Nanobody variants against an FkbM family methyltransferase

The target is an FkbM family methyltransferase from Pseudomonadota: MWLTEALAATLRPGMVFADVGANLGYFTLLAADLVGSQGRVHAFEPNPPIAGRLRRSVQVNGFAERVSLHECGLSDV

The starting nanobody, numbered sequentially along its chain, is: QVQLVESGGGSVQAGGSLRLSCVASGDTSSNWVYGWFRQAPGKEREGVAALLPRVDFTYYADSVKGRFTVSLDNAKNTVYLQMNSLKPEDTALYYCAAMRMRPFFNLGPEGFDYWGQGTQVTVSA

All structures and outcomes described here are computed predictions, not experimental measurements.

1. Y59→W + P103→R is predicted to weaken binding relative to the starting design. In CDR3, R103 keeps proline's backbone hydrogen bond with target V20, adds a salt bridge to D19 and bonds to the backbone of V20 and G21. However, W59 in CDR2 only grazes target H42, against which the tyrosine rested, and binder L107 loses contact with target A18. The lost packing may outweigh the polar gains, and the starting design remains the current lead.

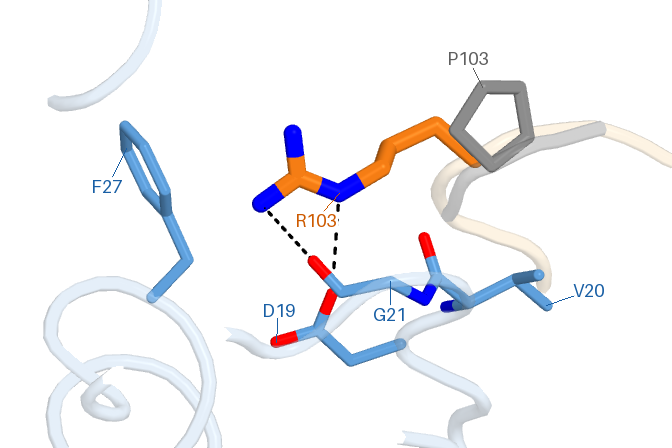
P103→R beside target D19, V20, G21 and F27, with the old side chain in gray, the new one in orange and target residues in blue. Dashes in these pictures mark polar contacts in a single prediction; the text follows the consensus of the predictions, so the two can differ.

2. F57→Y + P103→R underperforms in silico. In the current lead, F57 of CDR2 lies against target H42, F44 and H70, while P103 bonds to the backbone of target V20. The variant cannot be placed reliably on the target, so there are no new contacts to explain the result.

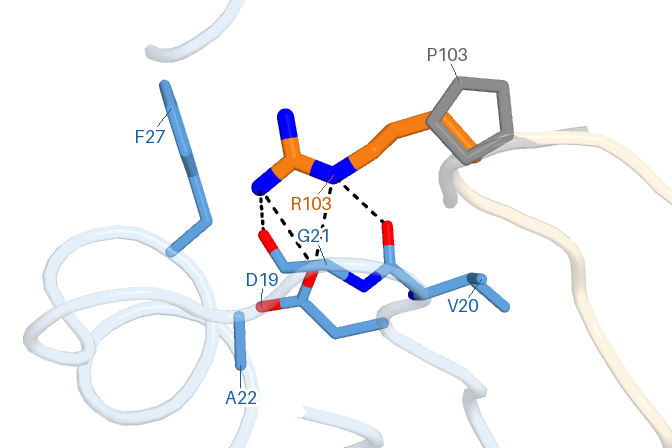
P103→R with target D19, V20, G21 and F27.

3. F57→Y + R102→K is predicted to be harmless, with no clear gain, so the current lead stays. Y57 preserves the packing against target H42, F44 and H70 and adds a hydrogen bond to H42. K102, like the arginine, only brushes target V20. Position 57 seems to have room for a hydroxyl, but an extra hydrogen bond need not improve a design.

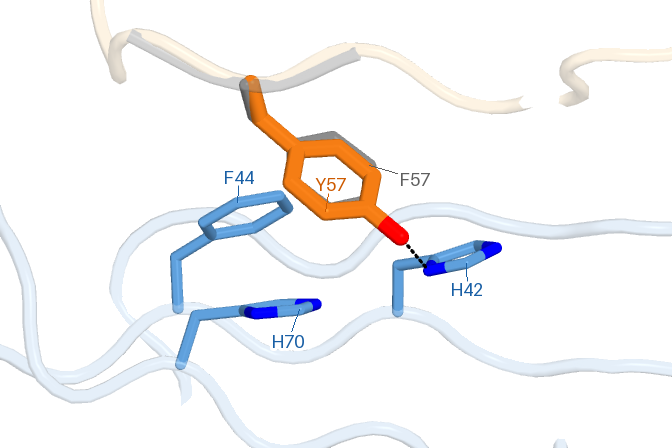
F57→Y with target H42, F44 and H70.

4. With R54→I + F57→Y + G108→L, predicted affinity falls sharply. R54 in CDR2 had rested against target L74 and bonded to the backbone of S75, while G108 in CDR3 skimmed target V16. The variant's placement is uncertain. Since tyrosine at 57 was tolerated in variant 3, suspicion falls on the other swaps, though neither is tested alone.

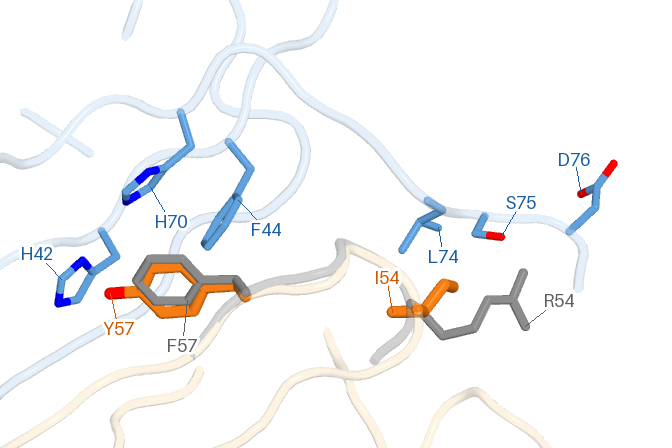
R54→I and F57→Y, overlaid on the current lead's pose, with target H42, F44, H70, L74 and S75.

5. F57→M + Y59→S + M101→L is predicted to be harmful. It removes the aromatic rings at 57 and 59 that met target H42, and alters a CDR3 residue at the fringe of target V20 and L74. Flexible methionine and small serine may cover this surface poorly, but no dependable binding geometry emerges to test that idea.

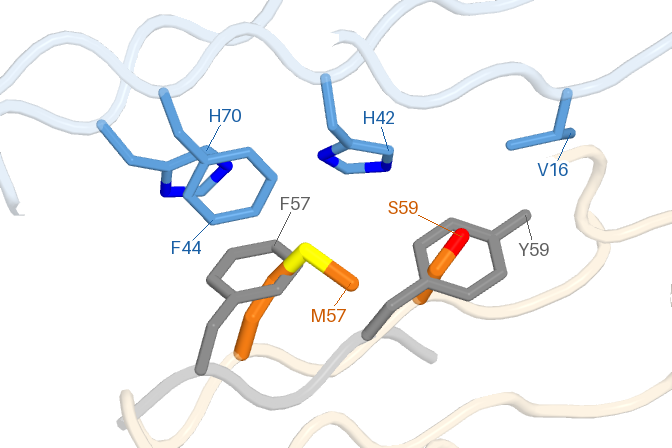
F57→M and Y59→S with target V16, H42, F44 and H70.

6. R54→Y + R102→V + N106→T underperforms the current lead in silico. Y54 keeps the contact with target L74 and the backbone pairing with S75, and reaches V20, but lacks arginine's additional bond to S75. V102 drifts off the target, and T106 remains peripheral. Binder Y59, M101 and F104 gain packing, while L107 leaves target A18. These mixed changes point to no single cause.

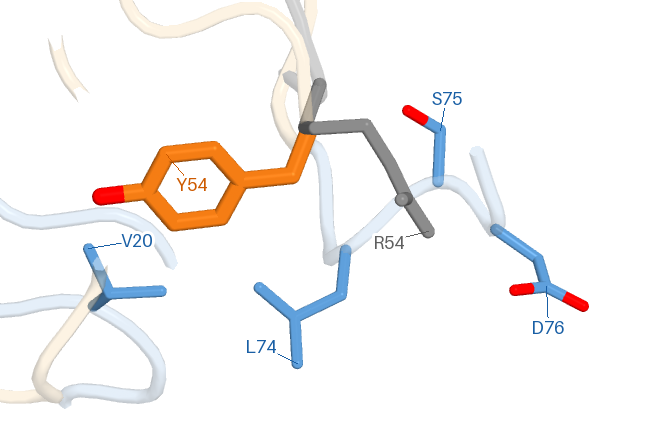
R54→Y with target V20, L74 and S75.

7. F57→Y + F104→G is predicted to weaken binding. F104 in CDR3 had covered target F17, D19 and F27, and glycine leaves no side chain to do so. Given the tolerance of Y57 in variant 3, that loss is a plausible cause, although the modelled complex is too uncertain to confirm it.

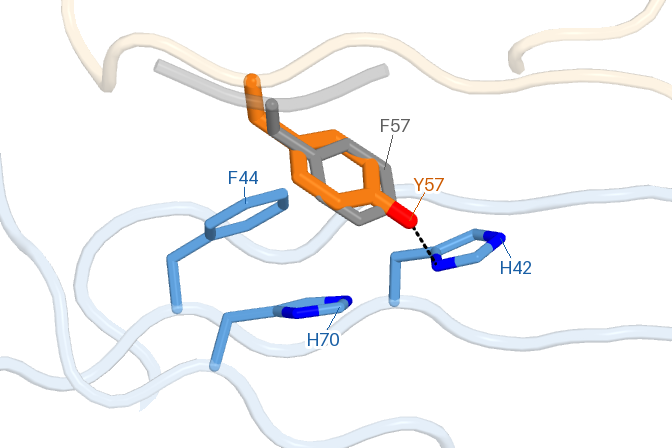
F57→Y with target H42, F44 and H70.

8. Predicted affinity falls with R54→G + F57→Y. Glycine removes the side chain that lay against target L74 and may also make CDR2 more flexible. Both explanations remain inferences, because the variant finds no convincing position on the target.

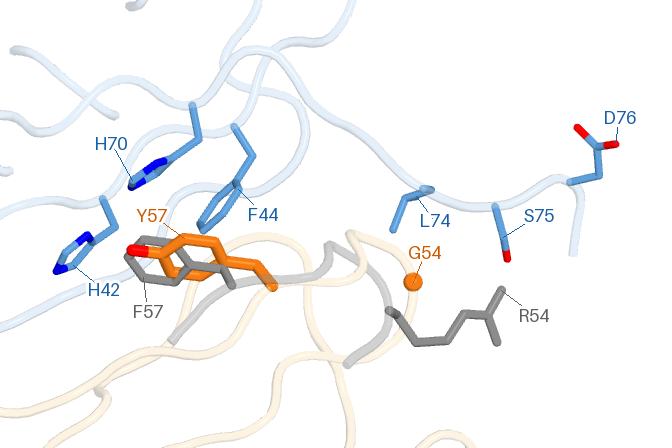
R54→G and F57→Y with target H42, F44, H70, L74 and S75.

9. P103→F + F104→G is predicted to be harmful. F103 maintains the backbone bond with target V20 but adds no packing, and G104 makes only glancing contact with target F17, A18 and D19. Binder Y59 gains target V16, while R54 loses a bond to target S75. Moving the ring one position earlier apparently cannot replace a side chain at 104.

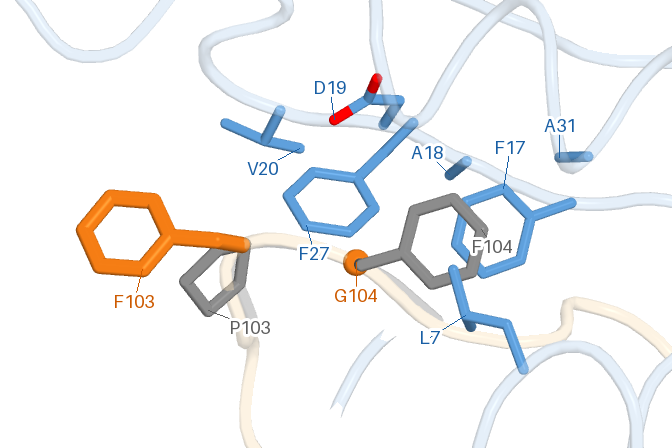
P103→F and F104→G with target F17, A18, D19, V20 and F27.

10. Y59→W + P103→R + F104→Q outperforms the starting design in silico and becomes the current lead. Q104 still lies against target F17 and F27, but hydrogen-bonds to D19 where phenylalanine only pressed against it. W59 shifts from target H42 to V16, R103 bonds to the backbone of target V20, and L107 gives up target A18. This variant differs from variant 1 only by F104→Q, so that swap accounts for the reversal in this background. Glutamine probably suits the site because its methylene groups can meet the aromatic rings while its amide pairs with the carboxylate.

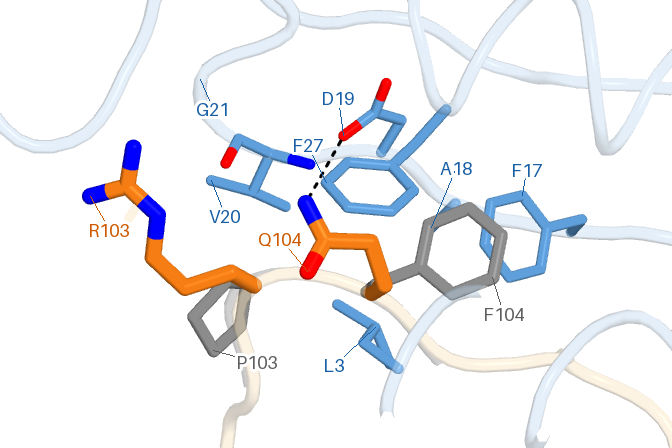
P103→R and F104→Q with target F17, D19, V20, G21 and F27.

11. F57→L + R102→Y + R103→T is predicted to weaken binding greatly. The swaps remove the ring facing target H42, F44 and H70, along with the arginines near target V20. Leucine may fit the flat aromatic surface less well, but with three swaps and no trustworthy model of the complex, the cause is unresolved.

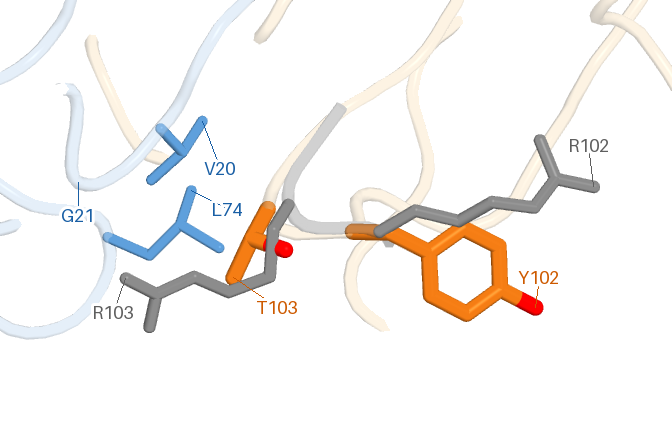
R102→Y and R103→T with target V20, G21 and L74.

12. R54→F + Q104→L underperforms in silico. F54 retains target L74 and adds packing with V20 and a backbone bond with S75. L104 covers target F17, D19 and F27 but cannot hydrogen-bond through its side chain. The result fits a preference for a polar partner beside D19, although the swap at 54 may also contribute.

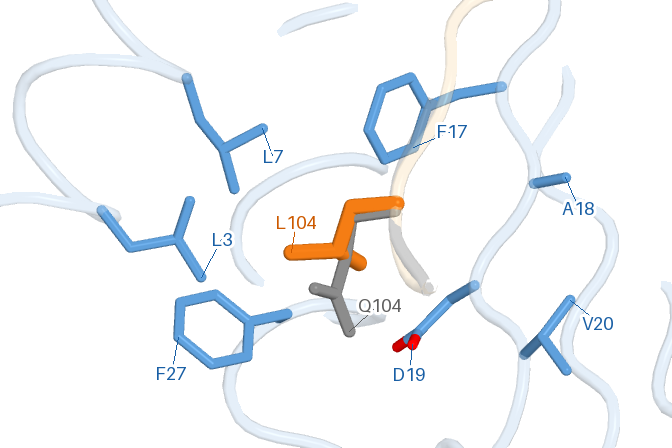
Q104→L with target F17, D19 and F27.

13. Predicted affinity drops steeply with L52→N + F105→Y. In CDR2, N52 loses leucine's light contact with target F44. In CDR3, Y105 keeps the backbone bond and packing with target A18 but no longer rests against V20. New packing of binder M101 with target L74 and of Q104 with target D19 does not compensate. Both swaps add polarity beside hydrophobic target residues, which may explain the penalty.

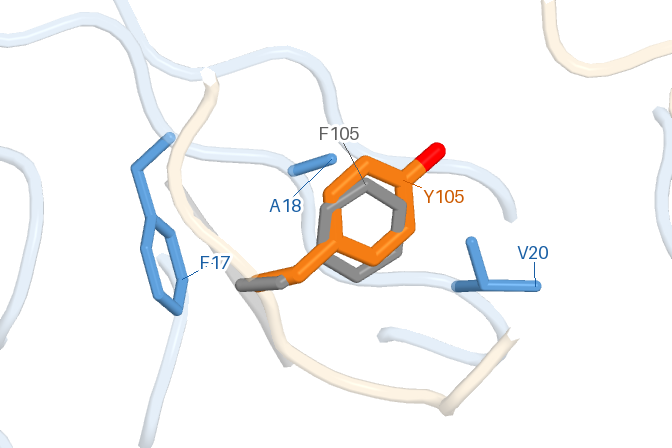
F105→Y with target F17, A18 and V20.

14. L107→V + E110→F is predicted to be very harmful. L107 had both a backbone bond and packing with target V16, whereas E110 only approached target M15. Shorter, beta-branched valine may fit poorly here, but the variant has no reliable docked arrangement and the swaps cannot be separated.

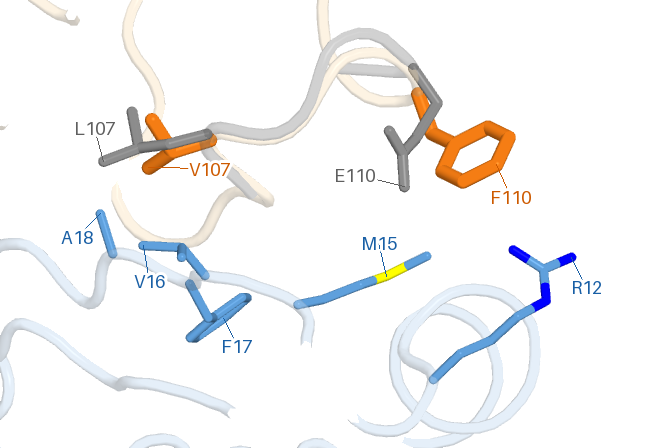
L107→V and E110→F with target M15, V16, F17 and A18.

15. W32→Y + V55→L is predicted to strengthen binding, and both swaps are carried into the current lead. In CDR2, V55 lay against target F44 and G73, and the longer L55 also reaches V20 and L74. Position 32, in CDR1, has no lasting contact with either side chain. Better filling of a hydrophobic patch is the likeliest explanation, though an indirect effect of Y32 is not excluded.

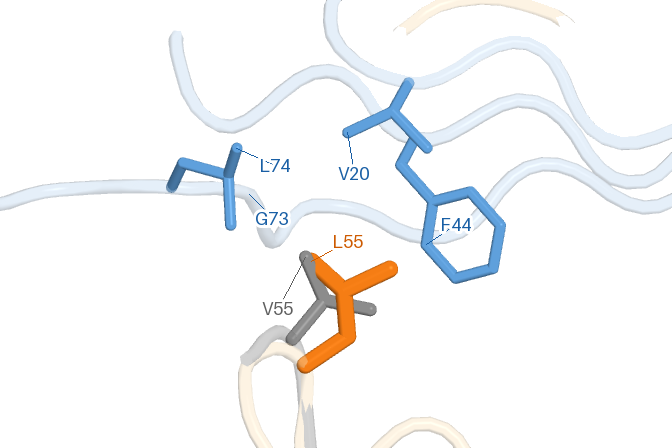
V55→L with target V20, F44, G73 and L74.

16. F57→Y + R103→A + N106→G underperforms in silico. Y57 trades packing against target H42 for a hydrogen bond while keeping F44 and H70. A103 preserves the backbone pairing with target V20 but loses arginine's extra bond to it, and G106 gives up a faint contact with target L11. Binder R54 gains bonds to target S75, yet the variant trails, perhaps because trimming CDR3 costs more.

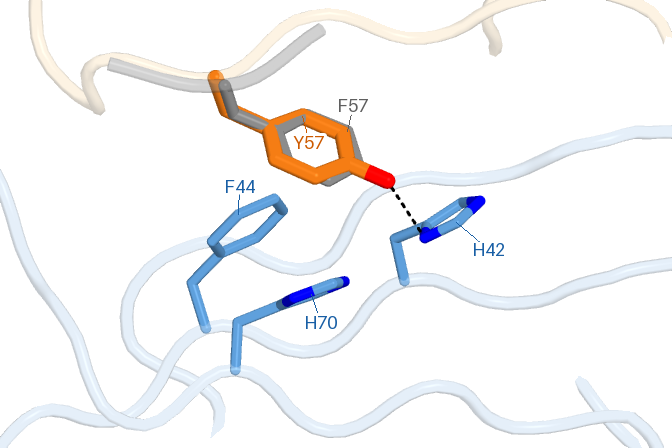
F57→Y with target H42, F44 and H70.

17. With F105→W + G108→K, predicted affinity falls a long way. F105 had paired with and rested against target A18, and G108 sat close to target V16. Larger side chains may crowd the approach of CDR3 to this strand, but the complex is modelled too uncertainly to show a clash.

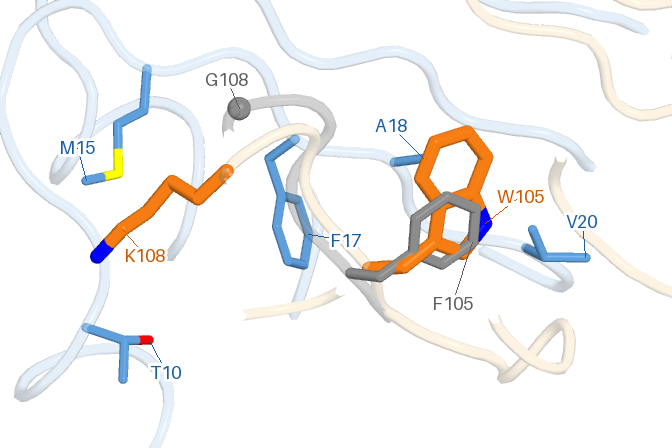
F105→W and G108→K with target M15, F17, A18 and V20.

18. P53→F + G111→S is predicted to be very helpful and gives a new current lead. Neither position 53 in CDR2 nor position 111 in CDR3 holds a persistent target contact, before or after. Binder L52 settles against target F44, and W59 comes away from target H42. These small shifts do not explain so large a gain. The swaps may favor loop shapes suited to the target, but their separate roles are unknown.

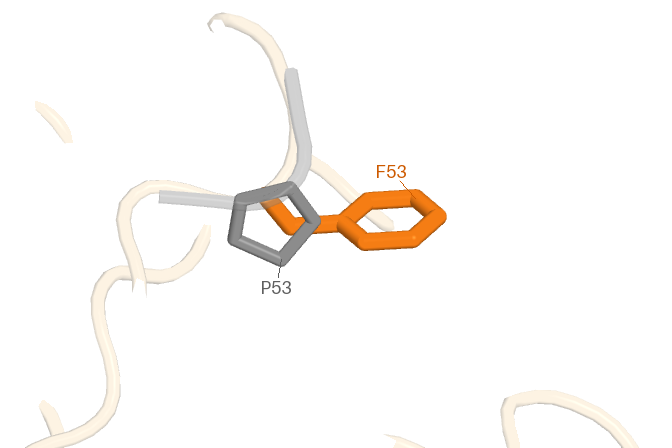
P53→F, with no target residue near enough to be drawn.

19. R102→Y + R103→K is predicted to weaken binding, so the current lead stands. Y102 skims target V20 as arginine did, K103 keeps the backbone bond with V20, and binder R54 gains bonds to target S75. The contacts offer no clear reason for the decline.

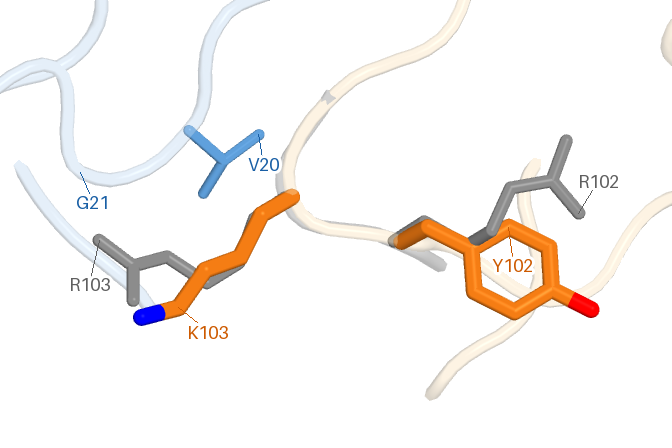
R102→Y and R103→K with target V20 and G21.

Variant 18 is the best design overall. It carries W32→Y + P53→F + V55→L + Y59→W + P103→R + F104→Q + G111→S, has a confidently modelled interface and far outperforms the starting design in silico.

Its sequence is: QVQLVESGGGSVQAGGSLRLSCVASGDTSSNYVYGWFRQAPGKEREGVAALLFRLDFTWYADSVKGRFTVSLDNAKNTVYLQMNSLKPEDTALYYCAAMRMRRQFNLGPESFDYWGQGTQVTVSA

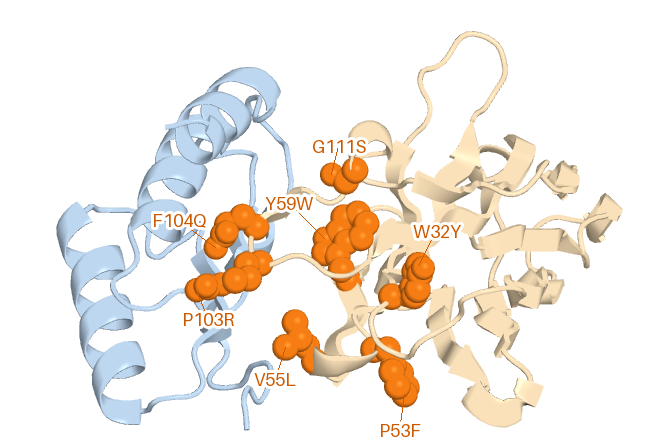
The final complex, with the target in pale blue, the binder in pale orange and side chains that differ from the start as orange spheres.

The predictions favor a binder whose CDR3 runs along the target strand from V16 to V20, with binder positions 103, 105 and 107 making backbone bonds to target V20, A18 and V16, respectively. Phenylalanine at 105 and leucine at 107 add hydrophobic packing, and N106 rests against target L11. The best-supported side-chain preference is at 104, where, alongside W59 and R103, glutamine bonds to target D19 while lying against L3, F17 and F27. Arginine is retained at 103, although its salt bridge in variant 1 was not enough to bring a gain.

In CDR2, the predictions favor nonpolar coverage: L52 against target F44, L55 across target V20, F44, G73 and L74, an aromatic ring at 57 against target H42, F44 and H70, and W59 against target V16. R54 lies against target L74, and every variant replacing it fared worse. F53 and S111 are worth keeping together despite lying outside the interface.

The predictions argue against glycine at 54 or 104, non-aromatic residues at 57, asparagine at 52, larger rings at 105, valine at 107 and long side chains at 108, though each was tried only alongside other swaps. Extra hydrogen bonds to target H42 or S75 brought no predicted gain in the variants that formed them, and are not worth pursuing at the expense of packing.